Q: What surface does this minibinder cover on its target, ubiquitin-conjugating enzyme E2 variant 1C?

A: It lies across a helix near the target's N terminus, the loop leading into that helix, and a second loop further along the chain. The surface mixes nonpolar side chains with acidic ones.

Q: Here is the target sequence: MTLGSGSSVVVPRNFRLLEELERGEKGIGDGTVSYGMDDGDDIYMRSWTGTIIGPHNTVHEGRIYQLKLFCDKDYPEKPPTVRFHSRINMTCVNHDTGVVDSKKFGVLANWQRQYTMEDILTQLKKEMAASHNRKLVQPPEGTFF

And here is the starting binder, 63 residues long: QRRRPPGLRRLADALVDRWAAILRRRFARYGSPGHRALVRHDARLLRAYMPEEEFQRIFGDIL

Computed backbone of the complex, before any changes:
């Protein structure tokens, strides 16, 4: 909970993304989620690639999932758009496009400006292990949307 | 010289200092013209948050 019911310091978009870039480069936790910026020449830092390693004891185990995250001009007031590139069968992921449906994924559905790309990837990994996803029949490994 | 209200201003100064350090390190580490343009762009955004003398001391050699 932010004790400051109003933020006393609003971090500008570019510096928020600069901090996320630094965080992603240093490595996150046990390394099972990661992300980086796609275009080092894009001063607006819009296009990102994320990676999730499928959690143990699920049908996703051992698979490496690549995702695209796009931080538009209104990020972080609005969430990024998020799309799996690697094929996956999950309830919150559109079967035809790979787009994560914001209405079915809590981080996007209840977006708060303090949430980050790390939060998105971490929670998507947790969703893979949820009871409604952990045993869903998966498309062949190494296939893409 | 910057005037700094207690407490809140010091937190903002700590953030500005952190961002400046990040930008300096990235400029030194990454030599691509595009990334250096990104660093300069963000440095110019920081200009508004510090006295001009301090800004030139930190970033003058890379502008």
């Amino acid at each position: 909970m932010t004790l400051g019911s109003g933020s006393s310091v609003v971090v500008p978009r570019n510096f928020r993304l600069l901090e996320e870039l630094e965080r992603g480069e240093k490595g996150i936790g046990d390394g099972t989620v990661s992300y980086g910026m796609d275009d080092g020449d894009d001063i607006y830092m819009r296009s990102w690639t994320g990676t999730i390693i499928g959690p143990h004891n699920t049908v996703h185990e051992g698979r490496i999932y690549q995702l695209k995250l796009f931080c538009d001009k209104d990020y972080p007031e609005k969430p990024p758009t998020v799309r799996f590139h690697s094929r996956i069968n999950m309830t919150c992921v559109n079967h035809d496009t790979g787009v994560v449906d914001s209405k079915k994924f809590g981080v996007l559905a209840n977006w708060q400006r303090q949430y980050t790309m790390e939060d998105i990837l971490t929670q998507l990994k947790k969703e893979m292990a949820a009871s409604h996803n952990r045993k869903l029949v998966q498309p062949p490994e190494g296939t893409f949307f | 010289q910057r005037r700094r209200p207690p407490g809140l201003r010091r937190l903002a100064d700590a953030l500005v200092d952190r961002w400046a350090a990040i930008l300096r390190r990235r400029f030194a580490r990454y030599g691509s013209p595009g990334h250096r343009a990104l660093v300069r762009h963000d440095a110019r955004l920081l200009r508004a948050y510090m006295p001009e003398e301090e800004f030139q001391r930190i970033f003058g050699d890379i502008l």

How are swaps in the binder judged?

A: Each step is compared with the baseline, the best design so far. The structures are predictions, and every change in binding is computed from them rather than measured.

Q: The first step is I22N. What happens?

A: Predicted affinity falls sharply. In the starting design, Ile22 on the binder's first helix rests against target Leu18 and Glu22. With asparagine there, the binder cannot be placed reliably, so there are no new contacts to inspect. A polar amide is probably a poor partner for the target's leucine. The starting design remains the baseline.

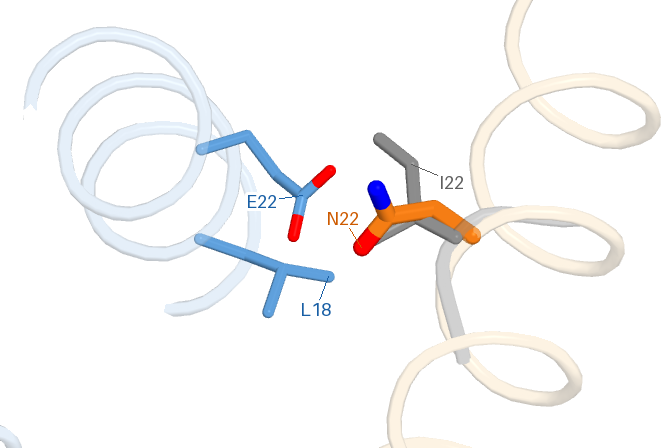
I22N laid onto the earlier pose, with the old side chain gray, the new one orange, and target Leu18 and Glu22 blue. In every panel, a dashed line is a polar contact in that particular model; only those that persist from model to model count as bonds in the text.

Q: What about Q1P, W19Y and L38F together?

A: They are predicted to improve binding, and all three enter the baseline. On the binder's second helix, Leu38 touches target Ile43 and Met45; phenylalanine keeps both and also reaches target Leu18 and Asp42. On the first helix, Tyr19 retains the tryptophan's packing with target Val11, Phe15 and Glu19 and its hydrogen bond to Glu19, but loses target Pro12. Position 1 has no lasting contact either way.

Elsewhere, binder Leu11 gains target Val11, and binder His35 hydrogen-bonds to the backbone of target Gly40. The larger ring at 38 plausibly helps by bridging the target's helix and loop, though this step cannot divide the credit.

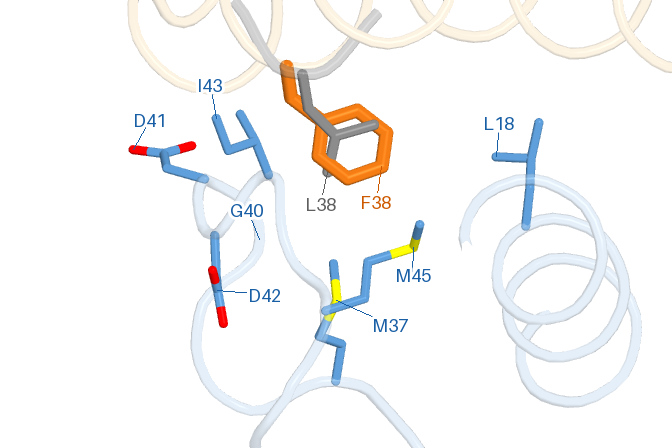
L38F, shown with target residues including Leu18, Asp42, Ile43 and Met45.

Q: How do L23F, F38D and D42F fare?

A: The variant ranks far worse and is dropped. In the baseline, binder Leu23 and Phe38 both meet target Leu18, and the binder's own Asp42 hydrogen-bonds to target Asn14. The variant has no dependable pose. Putting a charge among nonpolar residues, removing that hydrogen bond and adding bulky rings could each contribute.

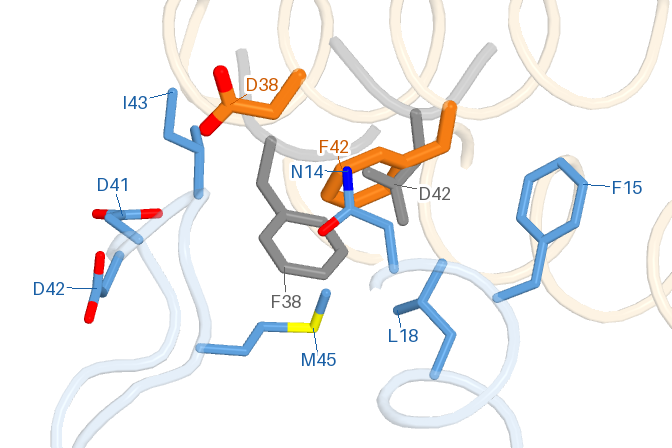
F38D and D42F beside target Asn14, Phe15, Leu18, Ile43 and Met45.

Q: And R10E, L11S and Y30F?

A: That is a large predicted loss, so the baseline stands. All three sit in binder loops. Leu11 lies against target Val9 and Val11, while Arg10 only grazes target Val9 and Tyr30 just reaches target Glu25. How the variant would sit is uncertain. Serine gives up the most substantial of these contacts, which makes it a suspect, but the charge reversal and the lost hydroxyl may matter too.

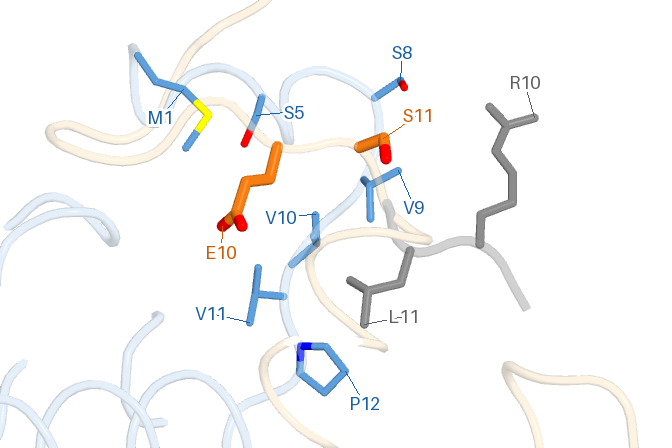
L11S and R10E laid onto the earlier pose, near target Val9, Val10, Val11 and Pro12.

Q: What does L11V do alone?

A: It is predicted to impair binding severely and is not kept. No reliable complex emerges, even though valine is nonpolar. It is shorter than leucine and branches closer to the backbone, so it may fail to reach target Val9 and Val11, or it may reshape the binder's loop.

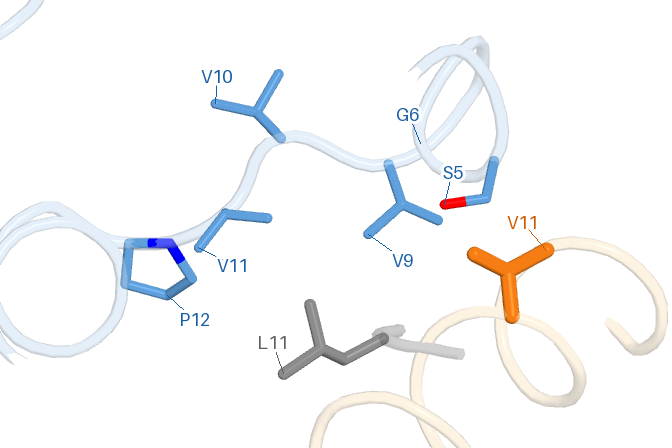
L11V overlaid on the earlier pose, with target Val9, Val10, Val11 and Pro12.

Q: And L11M with A37V?

A: Predicted affinity is about unchanged, and the baseline stays. Binder Met11 keeps target Val9 but loses Val11. On the second helix, Ala37 brushes target Ile43, whereas valine makes no consistent contact. Methionine's long, flexible chain seems an adequate substitute for leucine, although the two swaps could be offsetting each other.

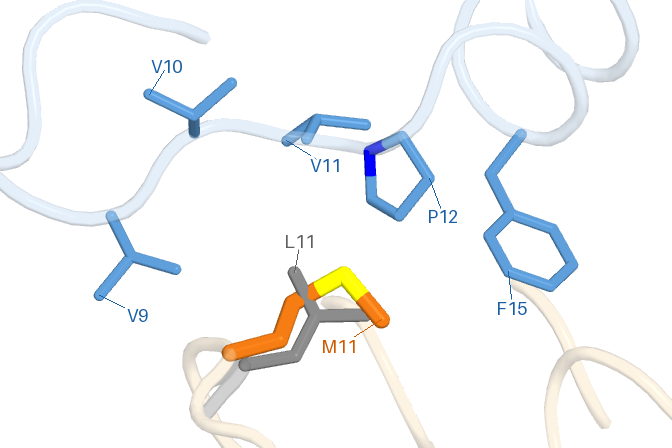
L11M beside target Val9, Val11, Pro12 and Phe15.

Q: What comes of I22A, G34H and D42I?

A: The combination is computed to be strongly unfavorable and is set aside. Alanine trims the side chain that meets target Leu18 and Glu22, and isoleucine cannot supply the hydrogen bond to target Asn14. Histidine adds bulk where binder Gly34 skims target Asp41. Without a trustworthy structure or separate swaps, these remain possible causes.

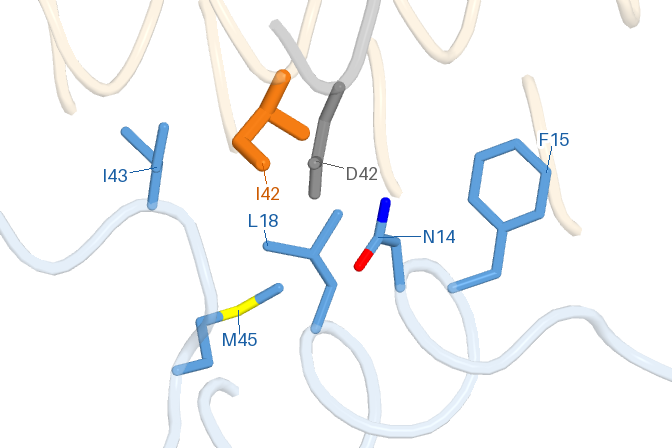
D42I with target Asn14, Phe15, Leu18, Ile43 and Met45.

Q: What if F38L is the only swap?

A: The design ranks worse, so Phe38 stays. Leucine still contacts target Ile43 and Met45 but no longer reaches target Leu18 or Asp42. This isolates one of the earlier three swaps: in this background, phenylalanine is favored over leucine, probably because it fills more of the space between the target's helix and loop.

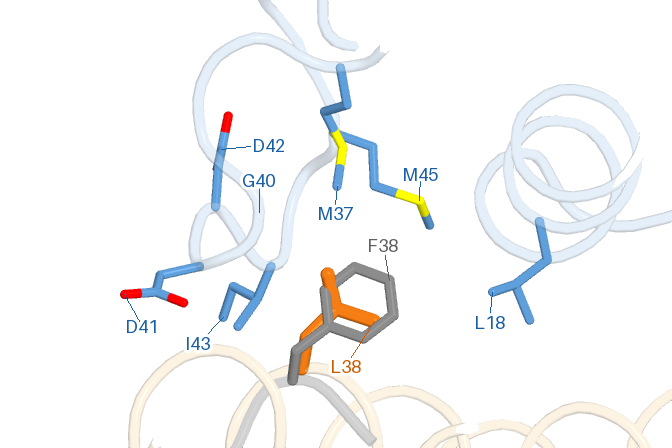
F38L among target residues including Leu18, Asp42, Ile43 and Met45.

Q: How does A12S turn out?

A: Predicted affinity falls steeply, and the swap is discarded. Ala12, in the loop before the binder's first helix, has only a glancing contact with target Val9, and the serine variant cannot be positioned with confidence. The contacts do not explain so large an effect; a change in the loop's preferred shape is one possibility.

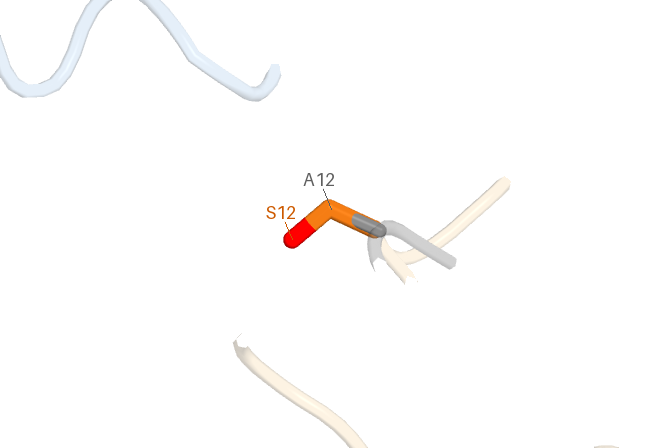
A12S laid onto the earlier pose, with no target residue close enough to be drawn.

Q: What about R3K, R10Q and F38L?

A: They bring a predicted loss, and none is carried forward. Binder position 3 has no stable contact before or after, and Gln10 gives up arginine's faint touch on target Val9. Leu38 again retreats to target Ile43 and Met45, while binder Leu11 loses target Val11. Since F38L is unfavorable alone, it may account for the result.

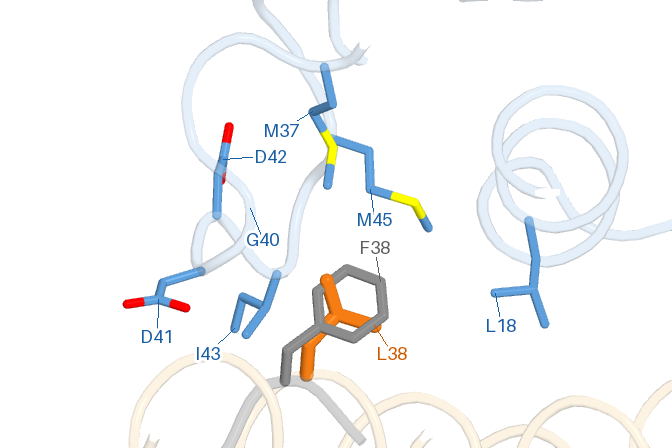
F38L with target Leu18, Met37, Ile43 and Met45 among the residues drawn.

Q: And R25K, F38W and D42S?

A: This step ranks worse, leaving the baseline in place. Yet binder Lys25 preserves the salt bridge to target Glu22, and Ser42 preserves the hydrogen bond to target Asn14. Trp38 holds target Leu18, Ile43 and Met45, trading target Asp42 for Leu21. These contacts offer no clear cause. Tryptophan may fit less neatly, or the substitute polar interactions may have poorer geometry.

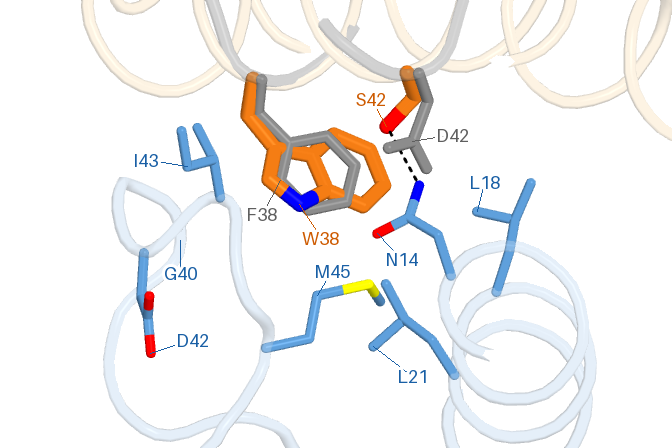
F38W and D42S near target Asn14, Leu18, Leu21, Ile43 and Met45.

Q: What do R25T, F38R and L45K do?

A: They are predicted to impair binding and are not adopted. Binder Thr25 loses the salt bridge to target Glu22, and Lys45 keeps target Asn14 but loses Phe15. Arg38 touches target Met37 and Ile43 and hydrogen-bonds to the Gly40 backbone, giving up target Leu18, Asp42 and Met45. Binder His35 also loses its hydrogen bonds to target Gly40 and Asp41.

Binder Arg29 does gain salt bridges to target Glu22 and Glu25, but the new charge pairs apparently cannot make up for the lost packing and bonds.

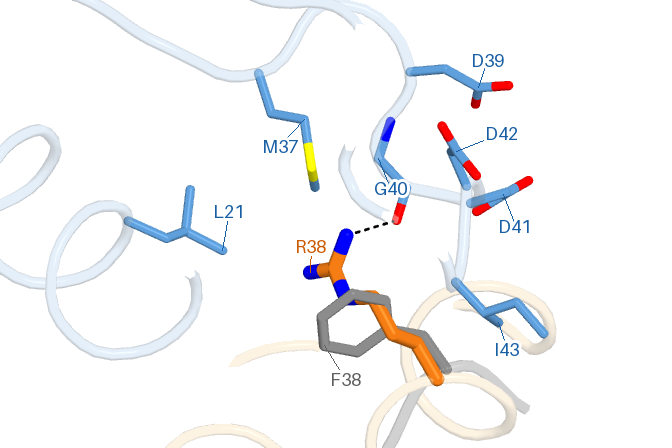
F38R beside target Leu21, Met37, Gly40 and Ile43.

Q: How about R18Y with I22T?

A: The pair ranks far worse and is rejected. Tyrosine cannot form binder Arg18's salt bridge to target Glu19, and threonine puts a smaller, more polar group where Ile22 meets target Leu18. The bound arrangement is unresolved. Every variant that replaces Ile22 fares badly, though only I22N tests that position alone.

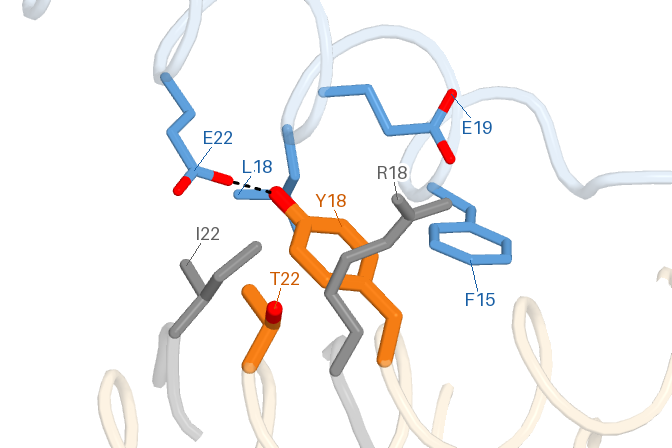
R18Y and I22T with target Phe15, Leu18, Glu19 and Glu22.

Q: What happens with L11F, L15I and L46I?

A: They are computed to be highly unfavorable, so the leucines stay. In the baseline, binder Leu11 meets target Val9 and Val11, Leu15 lightly touches target Val11 and Glu19, and Leu46 leans on target Phe15. No credible pose results for the variant. All three replacements are nonpolar, which suggests that shape matters, either at the interface or within the binder's fold.

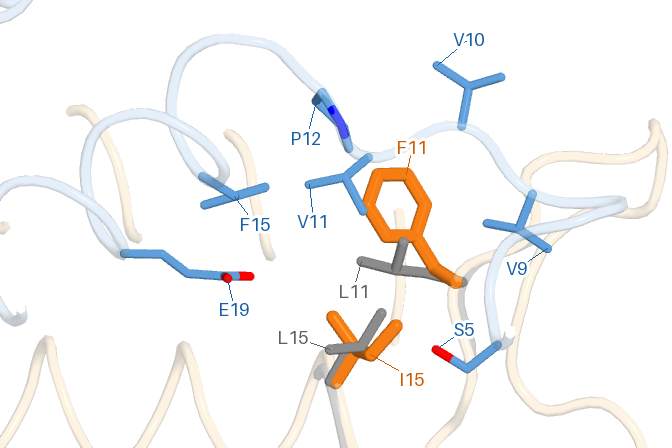
L11F and L15I overlaid on the earlier pose, near target Val9, Val11, Phe15 and Glu19.

Q: And D42N by itself?

A: Predicted affinity rises, and Asn42 joins the baseline. Like aspartate, it hydrogen-bonds to target Asn14, but it carries no charge. Binder Phe38 now also reaches target Leu21 and Met37, while binder Leu11 loses target Val11.

A neutral amide is probably easier to bury against this partly nonpolar, acidic surface and may let the second helix settle better. The other neutral residues tried here appear in losing variants, but always alongside other swaps.

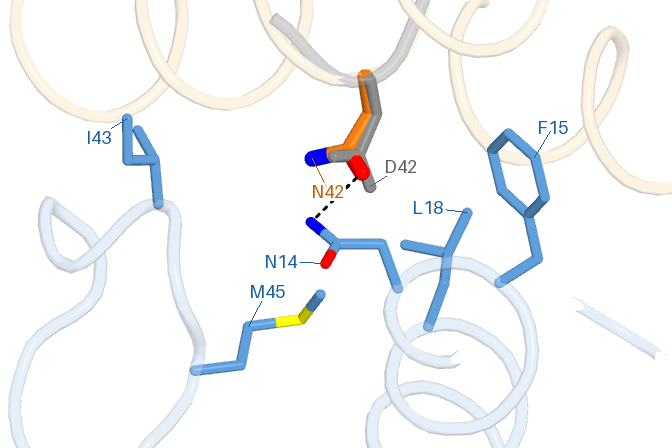
D42N beside target Asn14, Phe15, Leu18, Ile43 and Met45.

Q: What about L8K and A12P?

A: They give a predicted gain, and both are kept. Binder Ala12 has no persistent contact in this baseline, whereas proline nestles against target Val9. Position 8 stays out of regular contact as either residue, and binder Tyr49 picks up target Pro12. Proline may stiffen the loop while adding nonpolar surface, neither of which serine offers, but a contribution from Lys8 cannot be excluded.

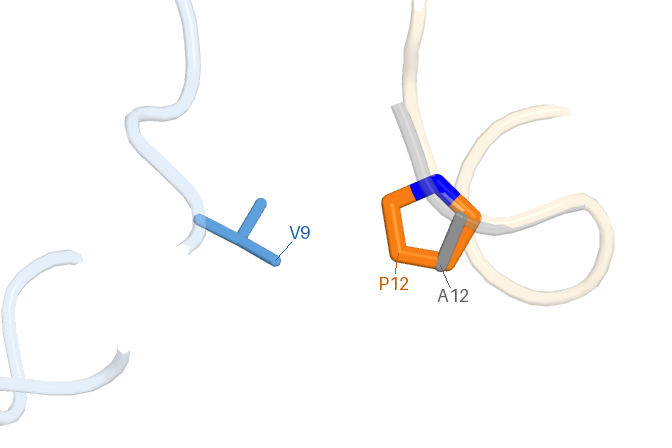
A12P next to target Val9.

Q: Which design is best overall?

A: The one from that step, which carries Q1P, L8K, A12P, W19Y, L38F and D42N. It ranks far better than the start, and its interface is predicted with confidence. Its sequence is: PRRRPPGKRRLPDALVDRYAAILRRRFARYGSPGHRAFVRHNARLLRAYMPEEEFQRIFGDIL

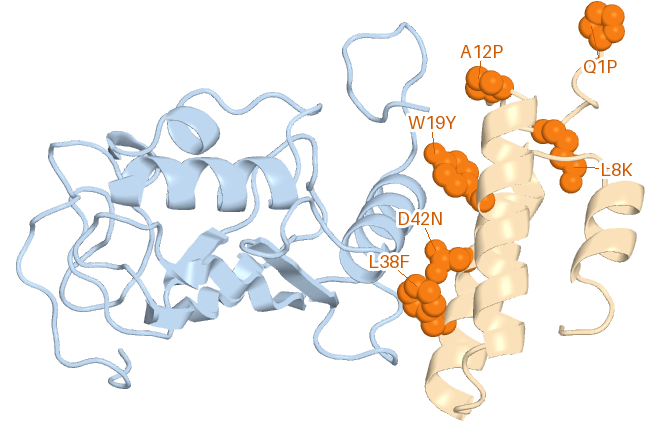
The whole final complex, with the target pale blue, the binder pale orange and side chains that differ from the start as orange spheres.

Q: So what does this target want from a binder?

A: The predictions favor a well-fitted nonpolar center. Phenylalanine at binder position 38 spans target Leu18, Leu21, Met37, Ile43 and Met45. Binder Ile22 and Leu23 cover target Leu18, while Tyr19, Leu45, Leu46 and Tyr49 surround target Phe15. At binder position 42, neutral asparagine is preferred to aspartate as the partner for target Asn14.

Along the acidic edge, the favored design keeps Arg18, Arg25 and Arg26 opposite target Glu19, Glu22 and Glu25, though no step tests these arginines alone. Against the target's N-terminal loop, it uses Leu11 and Pro12, and methionine appears tolerable at 11.

The predictions argue most directly against asparagine at 22, valine at 11, serine at 12 and leucine at 38. Charged residues at 38 also look unfavorable, although that evidence comes only from combined swaps.